Scientist: The target is a LUD domain-containing protein from Bacillota.

Target sequence: MGGSASLDECGILPLLRSGDYTFLDRYAPGIKAQQVEEVFRQSFFADSYLCSSNAVTENGELYNMDGNANRVAAMTFGPKSVILVVGYNKVVRDLAEAERRVQEVAAPANAKRLGCKTPCAATGVCVDCKSDARICCTAVIHRRQRVKGRIKVILVGEALGF

Starting minibinder: DKEEKEFEKVVKRLIKAYKEAKKESDNPDDFSSSKPKYAKSKKTPKKTKYLLLTINGIEIFPPYGKSKEDIQLMIEYIKEEDKKQ

Modelled complex:
């Protein structure tokens, strides 16, 4: 399972821990950084991977910007099934709008939420910084899914995340 | 509700884009629409009026509701459908 503000806002994490699922818990109490790394690696073999997408275009394309990249990697390959929980606010017309939304809205807001010492966290404006604290490290575009139905988007009728 | 109106606009744009893309596609199997069938129980949420859309191989599931319980039911539905292949 990948981290996401959208998943936190809908309160889904405690419910997943109680279900009849194989659940790799990166947020377990007392978990250490080395154990979190192992959870990331084991997630690639999961039957289902649950996360969100930064943007979904009206043509069924996904745009994502990631720091550590474990989320976008698992979306790309490994898990047999990927389930994305996405607020309607993240549906955009095309990839150009997806990139603008992420650069201008989602990434600065997320950098501020995480307490990053980046220009965008301080000002709210992306300047494509060269900061050591930069969180916008890996961009991935999923244009088409050859394995039909591997990626599922649950579209939620309220705004979620950034 | 203002948020509901914005959501309806998004869904309408998505359906329009789906129809246009389907007409232009060489891969019709990448596109489909249907009314989703969610598991029935005493806790079954309101019937959705929106279509399940498959666009370029990605399945987009309309809102069943927006509570955490409703989202959990959608996740369970999807996982059960995956088992059927």
């Amino acid at each position: 399972m990948g981290g996401s503000a959208s998943l936190d806002e809908c309160g889904i994490l405690p419910l997943l821990r109680s279900g009849d699922y194989t659940f790799l818990d990166r947020y377990a109490p007392g978990i250490k950084a080395q154990q979190v790394e192992e959870v990331f690696r084991q997630s690639f073999f999961a039957d289902s991977y649950l996360c969100s997408s930064n943007a979904v275009t009206e043509n069924g394309e996904l745009y994502n910007m990631d720091g550590n990249a474990n989320r976008v990697a698992a979306m790309t390959f490994g898990p047999k099934s990927v389930i994305l929980v996405v607020g309607y606010n993240k549906v955009v017309r095309d990839l150009a709008e997806a990139e603008r939304r992420v650069q201008e809205v989602a990434a600065p807001a997320n950098a501020k939420r995480l307490g990053c010492k980046t220009p965008c966290a301080a000002t709210g404006v992306c300047v494509d910084c060269k900061s050591d604290a930069r969180i916008c490290c890996t961009a991935v575009i999923h244009r088409r899914q050859r394995v039909k139905g591997r990626i599922k988007v649950i579209l939620v009728g309220e705004a979620l995340g950034f | 509700d203002k948020e509901e109106k914005e959501f309806e606009k998004v869904v309408k744009r998505l359906i329009k884009a789906y129809k246009e893309a389907k007409k232009e596609s060489d891969n019709p199997d990448d596109f489909s629409s249907s009314k989703p069938k969610y598991a029935k129980s005493k806790k079954t949420p309101k019937k959705t009026k929106y279509l399940l859309l498959t666009i370029n191989g990605i399945e987009i599931f309309p809102p069943y509701g927006k509570s955490k319980e409703d989202i959990q039911l959608m996740i369970e539905y999807i996982k059960e459908e995956d088992k059927k292949q």

Colleague: All structures and outcomes here are computed, and none has been confirmed by experiment.

Scientist: The first variant changes binder alanine 39 to isoleucine and phenylalanine 61 to tyrosine. Ala39 has no steady contact; Phe61 touches target Lys152 and pairs backbones with Val153 and Leu155. Is the binder improved?

Colleague: It appears not; predicted binding is about the same. Ile39 makes no steady contact either, and Tyr61 repeats the old interactions.

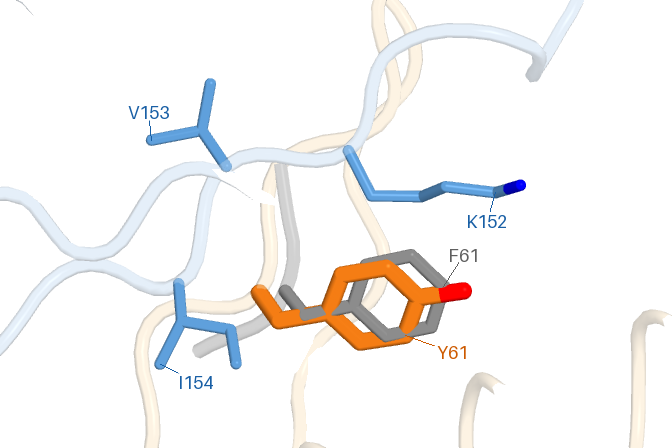
Phenylalanine 61 to tyrosine beside target Lys152, with the old side chain gray, the new orange and target residues blue. These views use one predicted model apiece and draw its polar contacts as dashes; the text follows the consensus of the predictions, so the two can differ.

Scientist: Evaluate glutamate 59 to aspartate with aspartate 82 to leucine. Binder Glu59 touches target Gly149 and pairs backbones with Ile151 and Val153; Asp82 hydrogen-bonds to target Ser81 and salt-bridges Lys152.

Colleague: It probably underperforms the running best. Asp59 keeps the pairing, but Leu82 trades its polar partners for target Tyr21, which may explain the loss.

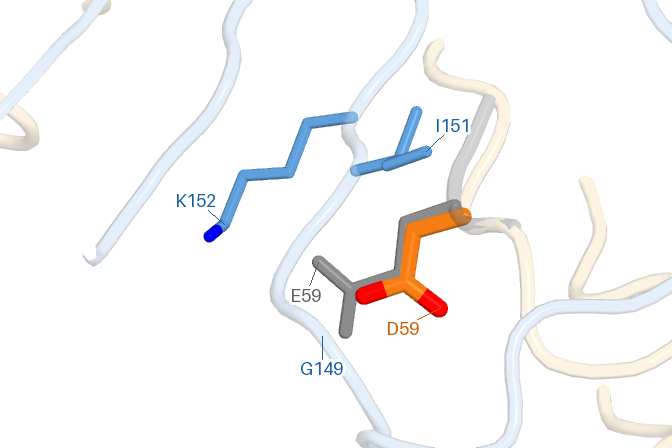
Glutamate 59 to aspartate, near target Gly149, Ile151 and Lys152.

Scientist: Do leucine 14 to valine and aspartate 30 to serine push affinity up or down? Leu14 touches target Glu58, and Asp30 salt-bridges target Arg144 and Lys148.

Colleague: Down, in the prediction. Val14 only grazes target Glu58 and Val91, and Ser30 hardly reaches target Arg144. Shorter reach and lost charge could both contribute.

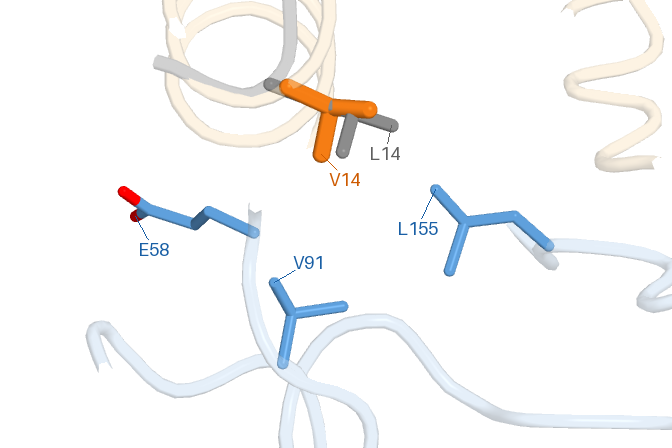
Leucine 14 to valine, near target Glu58, Val91 and Leu155.

Scientist: Next are leucine 14 to phenylalanine, beside target Glu58, and isoleucine 78 to leucine, against target Ile83, Lys152 and Ile154. True or false: binding changes very little.

Colleague: True, as modelled. Phe14 adds target Val91 and Leu155 without evident benefit, and Leu78 keeps the same neighbours.

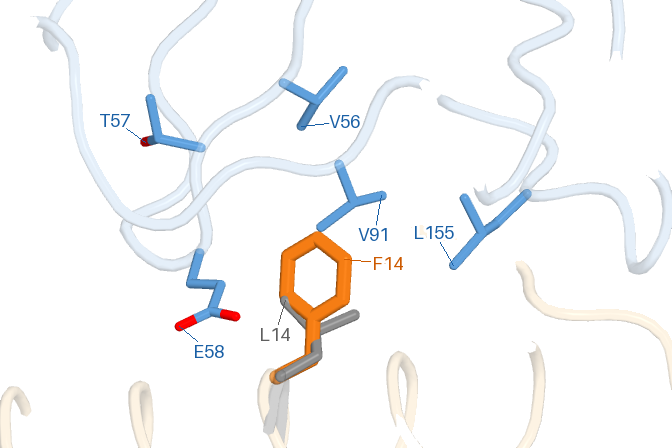
Leucine 14 to phenylalanine, near target Glu58, Val91 and Leu155.

Scientist: Is the binder improved by alanine 17 to arginine with glutamate 59 to asparagine? The old residues touch target Glu58 and Gly149, respectively.

Colleague: It appears not; predicted binding holds level. Arg17 adds a hydrogen bond to target Asn59, while the binder's new asparagine keeps its backbone pairing but leaves target Gly149.

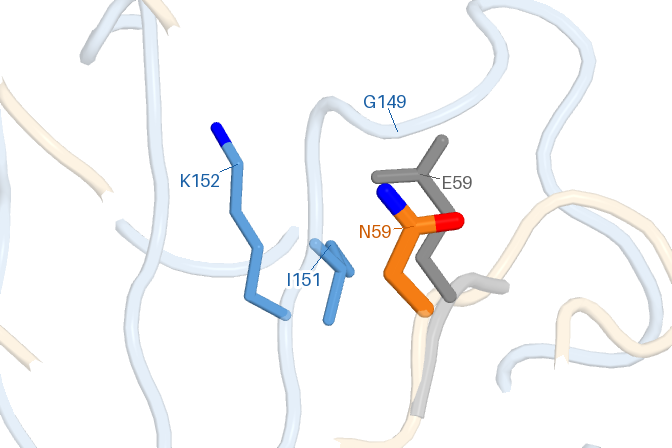
Glutamate 59 to asparagine, near target Gly149, Ile151 and Lys152.

Scientist: Evaluate alanine 17 to arginine with phenylalanine 61 to tyrosine. In the running best, still the start, these positions touch target Glu58 and Lys152, respectively.

Colleague: It probably outperforms the start, and both substitutions carry forward. Arg17 again hydrogen-bonds to target Asn59, and its charge may suit neighbouring Glu58; Tyr61 keeps the old contacts. Neither brought a gain in its earlier pairing, and the contacts don't clearly explain the difference.

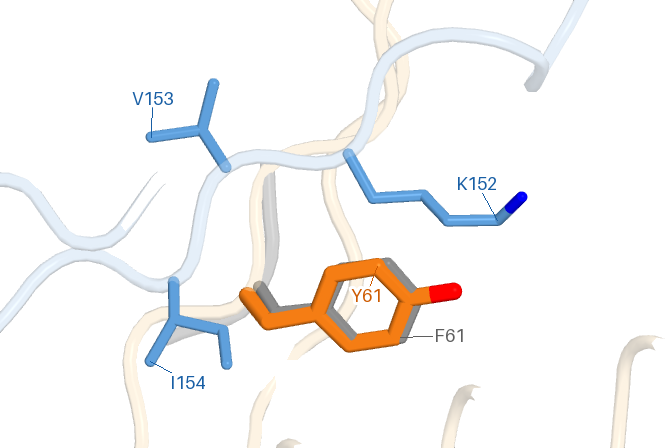
Phenylalanine 61 to tyrosine, near target Lys152, Val153 and Ile154.

Scientist: Which way do isoleucine 58 to leucine and glutamate 59 to proline move affinity? Binder Ile58 touches target Gly60, Gln145 and Ile151; Glu59 pairs with target Ile151 and Val153.

Colleague: Up, by prediction, and both join the running best. Leu58 exchanges target Gln145 for Val153, perhaps fitting that hydrophobic strand better. Pro59 lacks an amide hydrogen and loses the bond to target Ile151, but keeps the one to Val153.

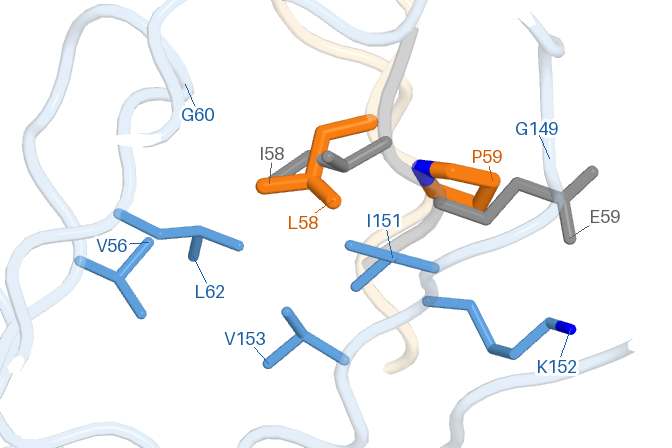
Isoleucine 58 to leucine and glutamate 59 to proline, near target Ile151, Lys152 and Val153.

Scientist: True or false: arginine 17 to valine with lysine 79 to leucine changes little. Arg17 contacts target Glu58 and Asn59; Lys79 touches target Tyr21 and Ser48.

Colleague: False; predicted binding deteriorates. Val17 loses the hydrogen bond to target Asn59. Leu79 meets target Tyr21 and Ile83, while binder Glu76 loses its bond to that tyrosine. Either polar loss could matter.

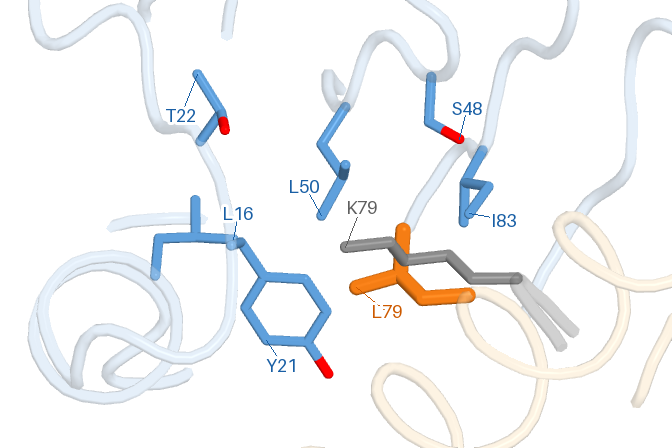
Lysine 79 to leucine, near target Tyr21, Ser48 and Ile83.

Scientist: Is the binder improved by leucine 14 to methionine with leucine 58 to isoleucine? Leu14 touches target Glu58; binder Leu58 meets target Gly60, Ile151 and Val153.

Colleague: It appears not; computed binding worsens. Met14 shifts to target Val91, and Ile58 to target Leu62 and Gln145. Leaving the hydrophobic strand may hurt, though methionine could share the blame.

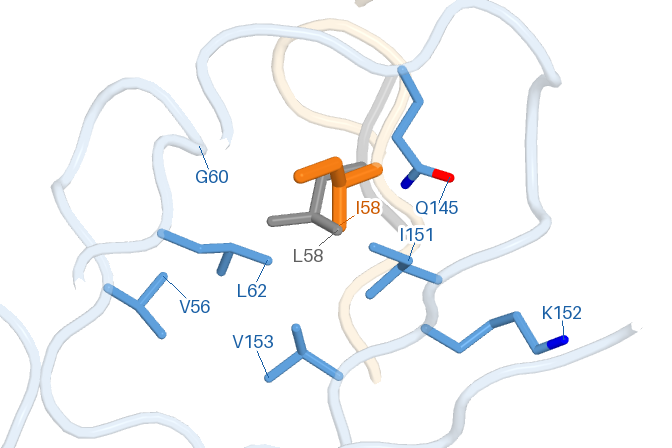
Leucine 58 to isoleucine, near target Leu62, Gln145, Ile151 and Val153.

Scientist: Evaluate arginine 13 to lysine with asparagine 56 to histidine. Arg13 salt-bridges target Glu58; Asn56 hydrogen-bonds to target Arg144 and the Arg143 backbone.

Colleague: It probably matches the running best, which stays. His56 still bonds to target Arg144, while Lys13 merely brushes target Glu58, suggesting that salt bridge is dispensable.

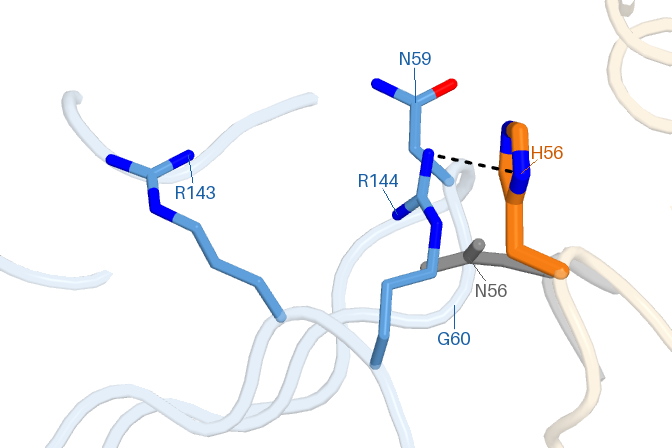
Asparagine 56 to histidine, near target Asn59, Arg143 and Arg144.

Scientist: Does affinity rise or fall with glutamate 3 to phenylalanine and isoleucine 55 to histidine? Glu3 lies against target Tyr88, and Ile55 against target Asn59 and Gly60.

Colleague: It is predicted to fall sharply. Phe3 adds target Gly157 and Glu158, but His55 loses target Gly60, and binder Asp30 loses its salt bridges. A polar ring at 55 may unsettle that region.

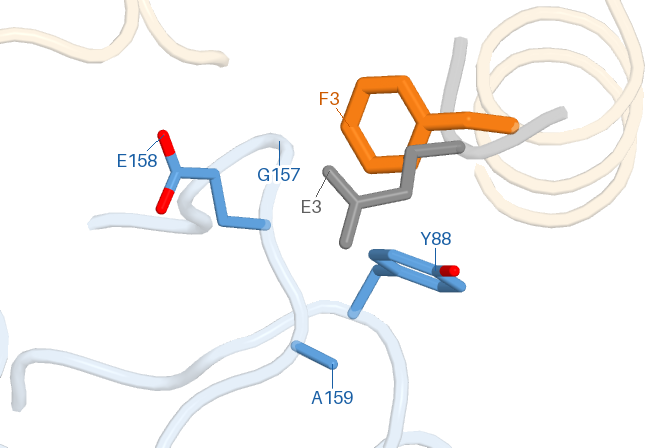
Glutamate 3 to phenylalanine, near target Tyr88, Gly157 and Glu158.

Scientist: True or false: leucine 58 to isoleucine with lysine 79 to phenylalanine changes little. Leu58 contacts target Gly60, Ile151 and Val153; Lys79 meets target Tyr21 and Ser48.

Colleague: False; modelled binding weakens. Phe79 adds target Leu50 and Ile83, but Ile58 again leaves its strand partners. The repetition suggests that where this side chain branches matters.

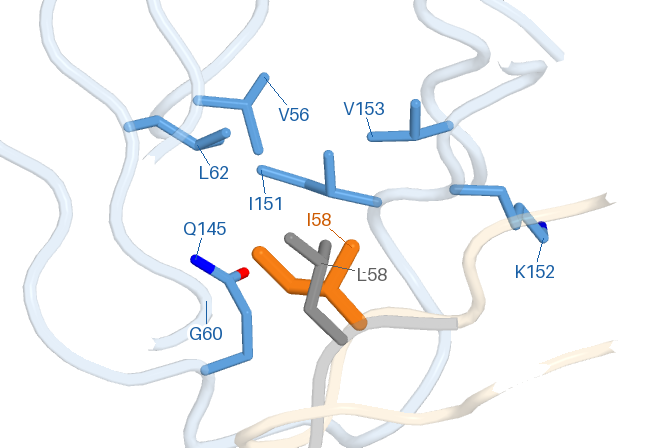
Leucine 58 to isoleucine, near target Gly60, Leu62, Ile151 and Val153.

Scientist: Is the binder improved by glutamate 76 to phenylalanine with isoleucine 78 to aspartate? Glu76 hydrogen-bonds to target Tyr21; Ile78 rests against target Ile83, Lys152 and Ile154.

Colleague: It appears not; predicted binding is far worse. The binder's placement is too uncertain to assign contacts. Burying a charge among isoleucines is a plausible cause, though the substitutions aren't separated.

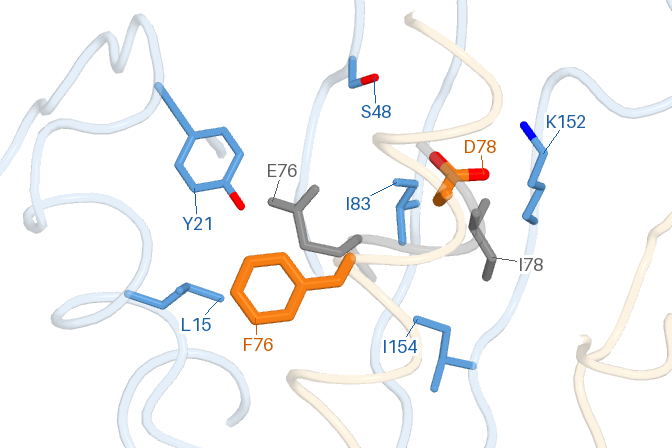
Isoleucine 78 to aspartate and glutamate 76 to phenylalanine, with target Tyr21, Ile83 and Ile154.

Scientist: Evaluate alanine 21 to leucine with proline 63 to isoleucine. Binder Ala21 has no lasting contact, and Pro63, in a loop, touches target Ile154.

Colleague: It probably outperforms the running best, and both are kept. Leu21 reaches target Asn59. Ile63 touches target Ile154 and Val156 and gains a backbone hydrogen bond with Leu155. Replacing proline supplies an amide hydrogen, plausibly extending the strand pairing, though either substitution may contribute.

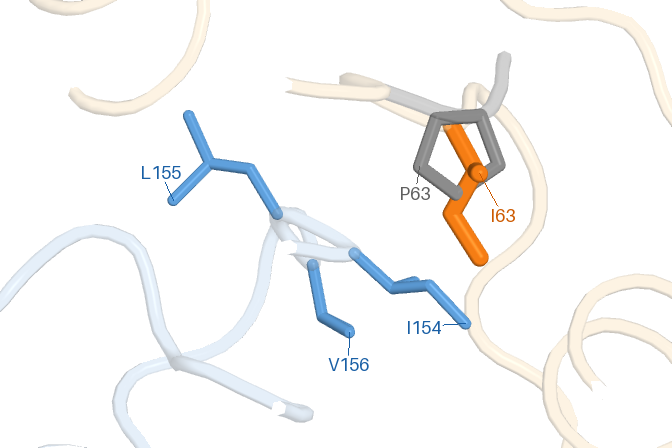
Proline 63 to isoleucine, near target Ile154, Leu155 and Val156.

Scientist: Do glutamate 3 to tyrosine and isoleucine 55 to serine push affinity up or down? Glu3 contacts target Tyr88 and the Ala159 backbone; Ile55 covers target Asn59 and Gly60.

Colleague: Far down, as computed. Tyr3 keeps only target Tyr88, and Ser55 loses its partners, just skimming target Gln145. Ile55's hydrophobic bulk may be important, but both variants replacing it also put an aromatic at position 3.

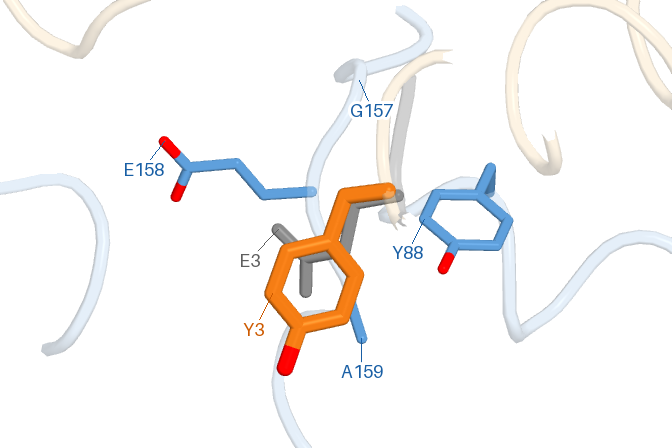
Glutamate 3 to tyrosine, near target Tyr88 and Ala159.

Scientist: True or false: arginine 13 to lysine with proline 59 to glutamate changes little. Arg13 salt-bridges target Glu58; Pro59 contacts target Gly149, Lys152 and Val153.

Colleague: True, by prediction, so neither is kept. Lys13 touches target Glu58 without the bridge, and binder Glu59 repeats proline's contacts. This hints that Leu58 mattered more than Pro59 when they arrived together.

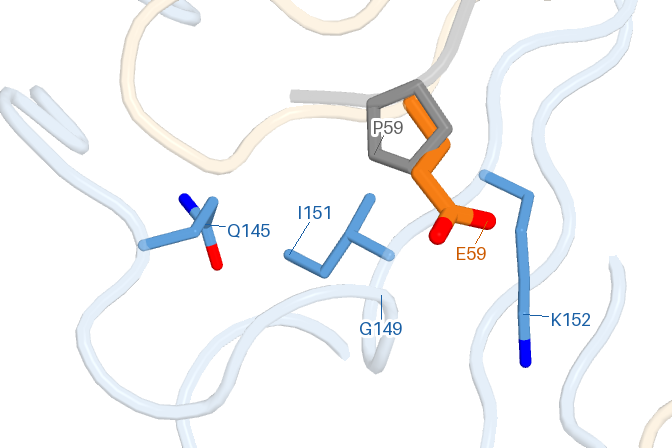
Proline 59 to glutamate, near target Gly149 and Lys152.

Scientist: Which design is best overall?

Colleague: The one carrying Arg17, Leu21, Leu58, Pro59, Tyr61 and Ile63. It is predicted to bind far better than the start, with a confidently modelled interface.

Final sequence: DKEEKEFEKVVKRLIKRYKELKKESDNPDDFSSSKPKYAKSKKTPKKTKYLLLTINGLPIYPIYGKSKEDIQLMIEYIKEEDKKQ

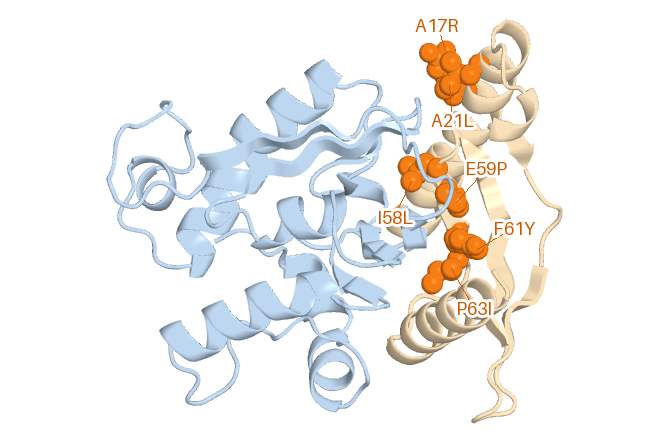
The final complex, with the target pale blue, the binder pale orange and side chains differing from the start as orange spheres.

Scientist: What does this target want from a binder?

Colleague: The predictions favor a binder strand paired with target Val153 and Leu155, with leucine at 58 and a hydrophobic residue able to donate a backbone hydrogen bond at 63. On the binder's first helix, they favor long side chains, Arg17 and Leu21, reaching target Asn59. Hydrophobic residues at binder positions 55 and 78 appear to support the interface, while Asp30 and Asp82 meet the target's positive charges. Binder positions 13 and 59 seem more tolerant.

The predictions disfavor variants with isoleucine at 58, polar residues at 55 or 78, aromatics at 3 or 76, or no acid at 30 or 82. Since substitutions came in pairs, each single-position preference remains an inference.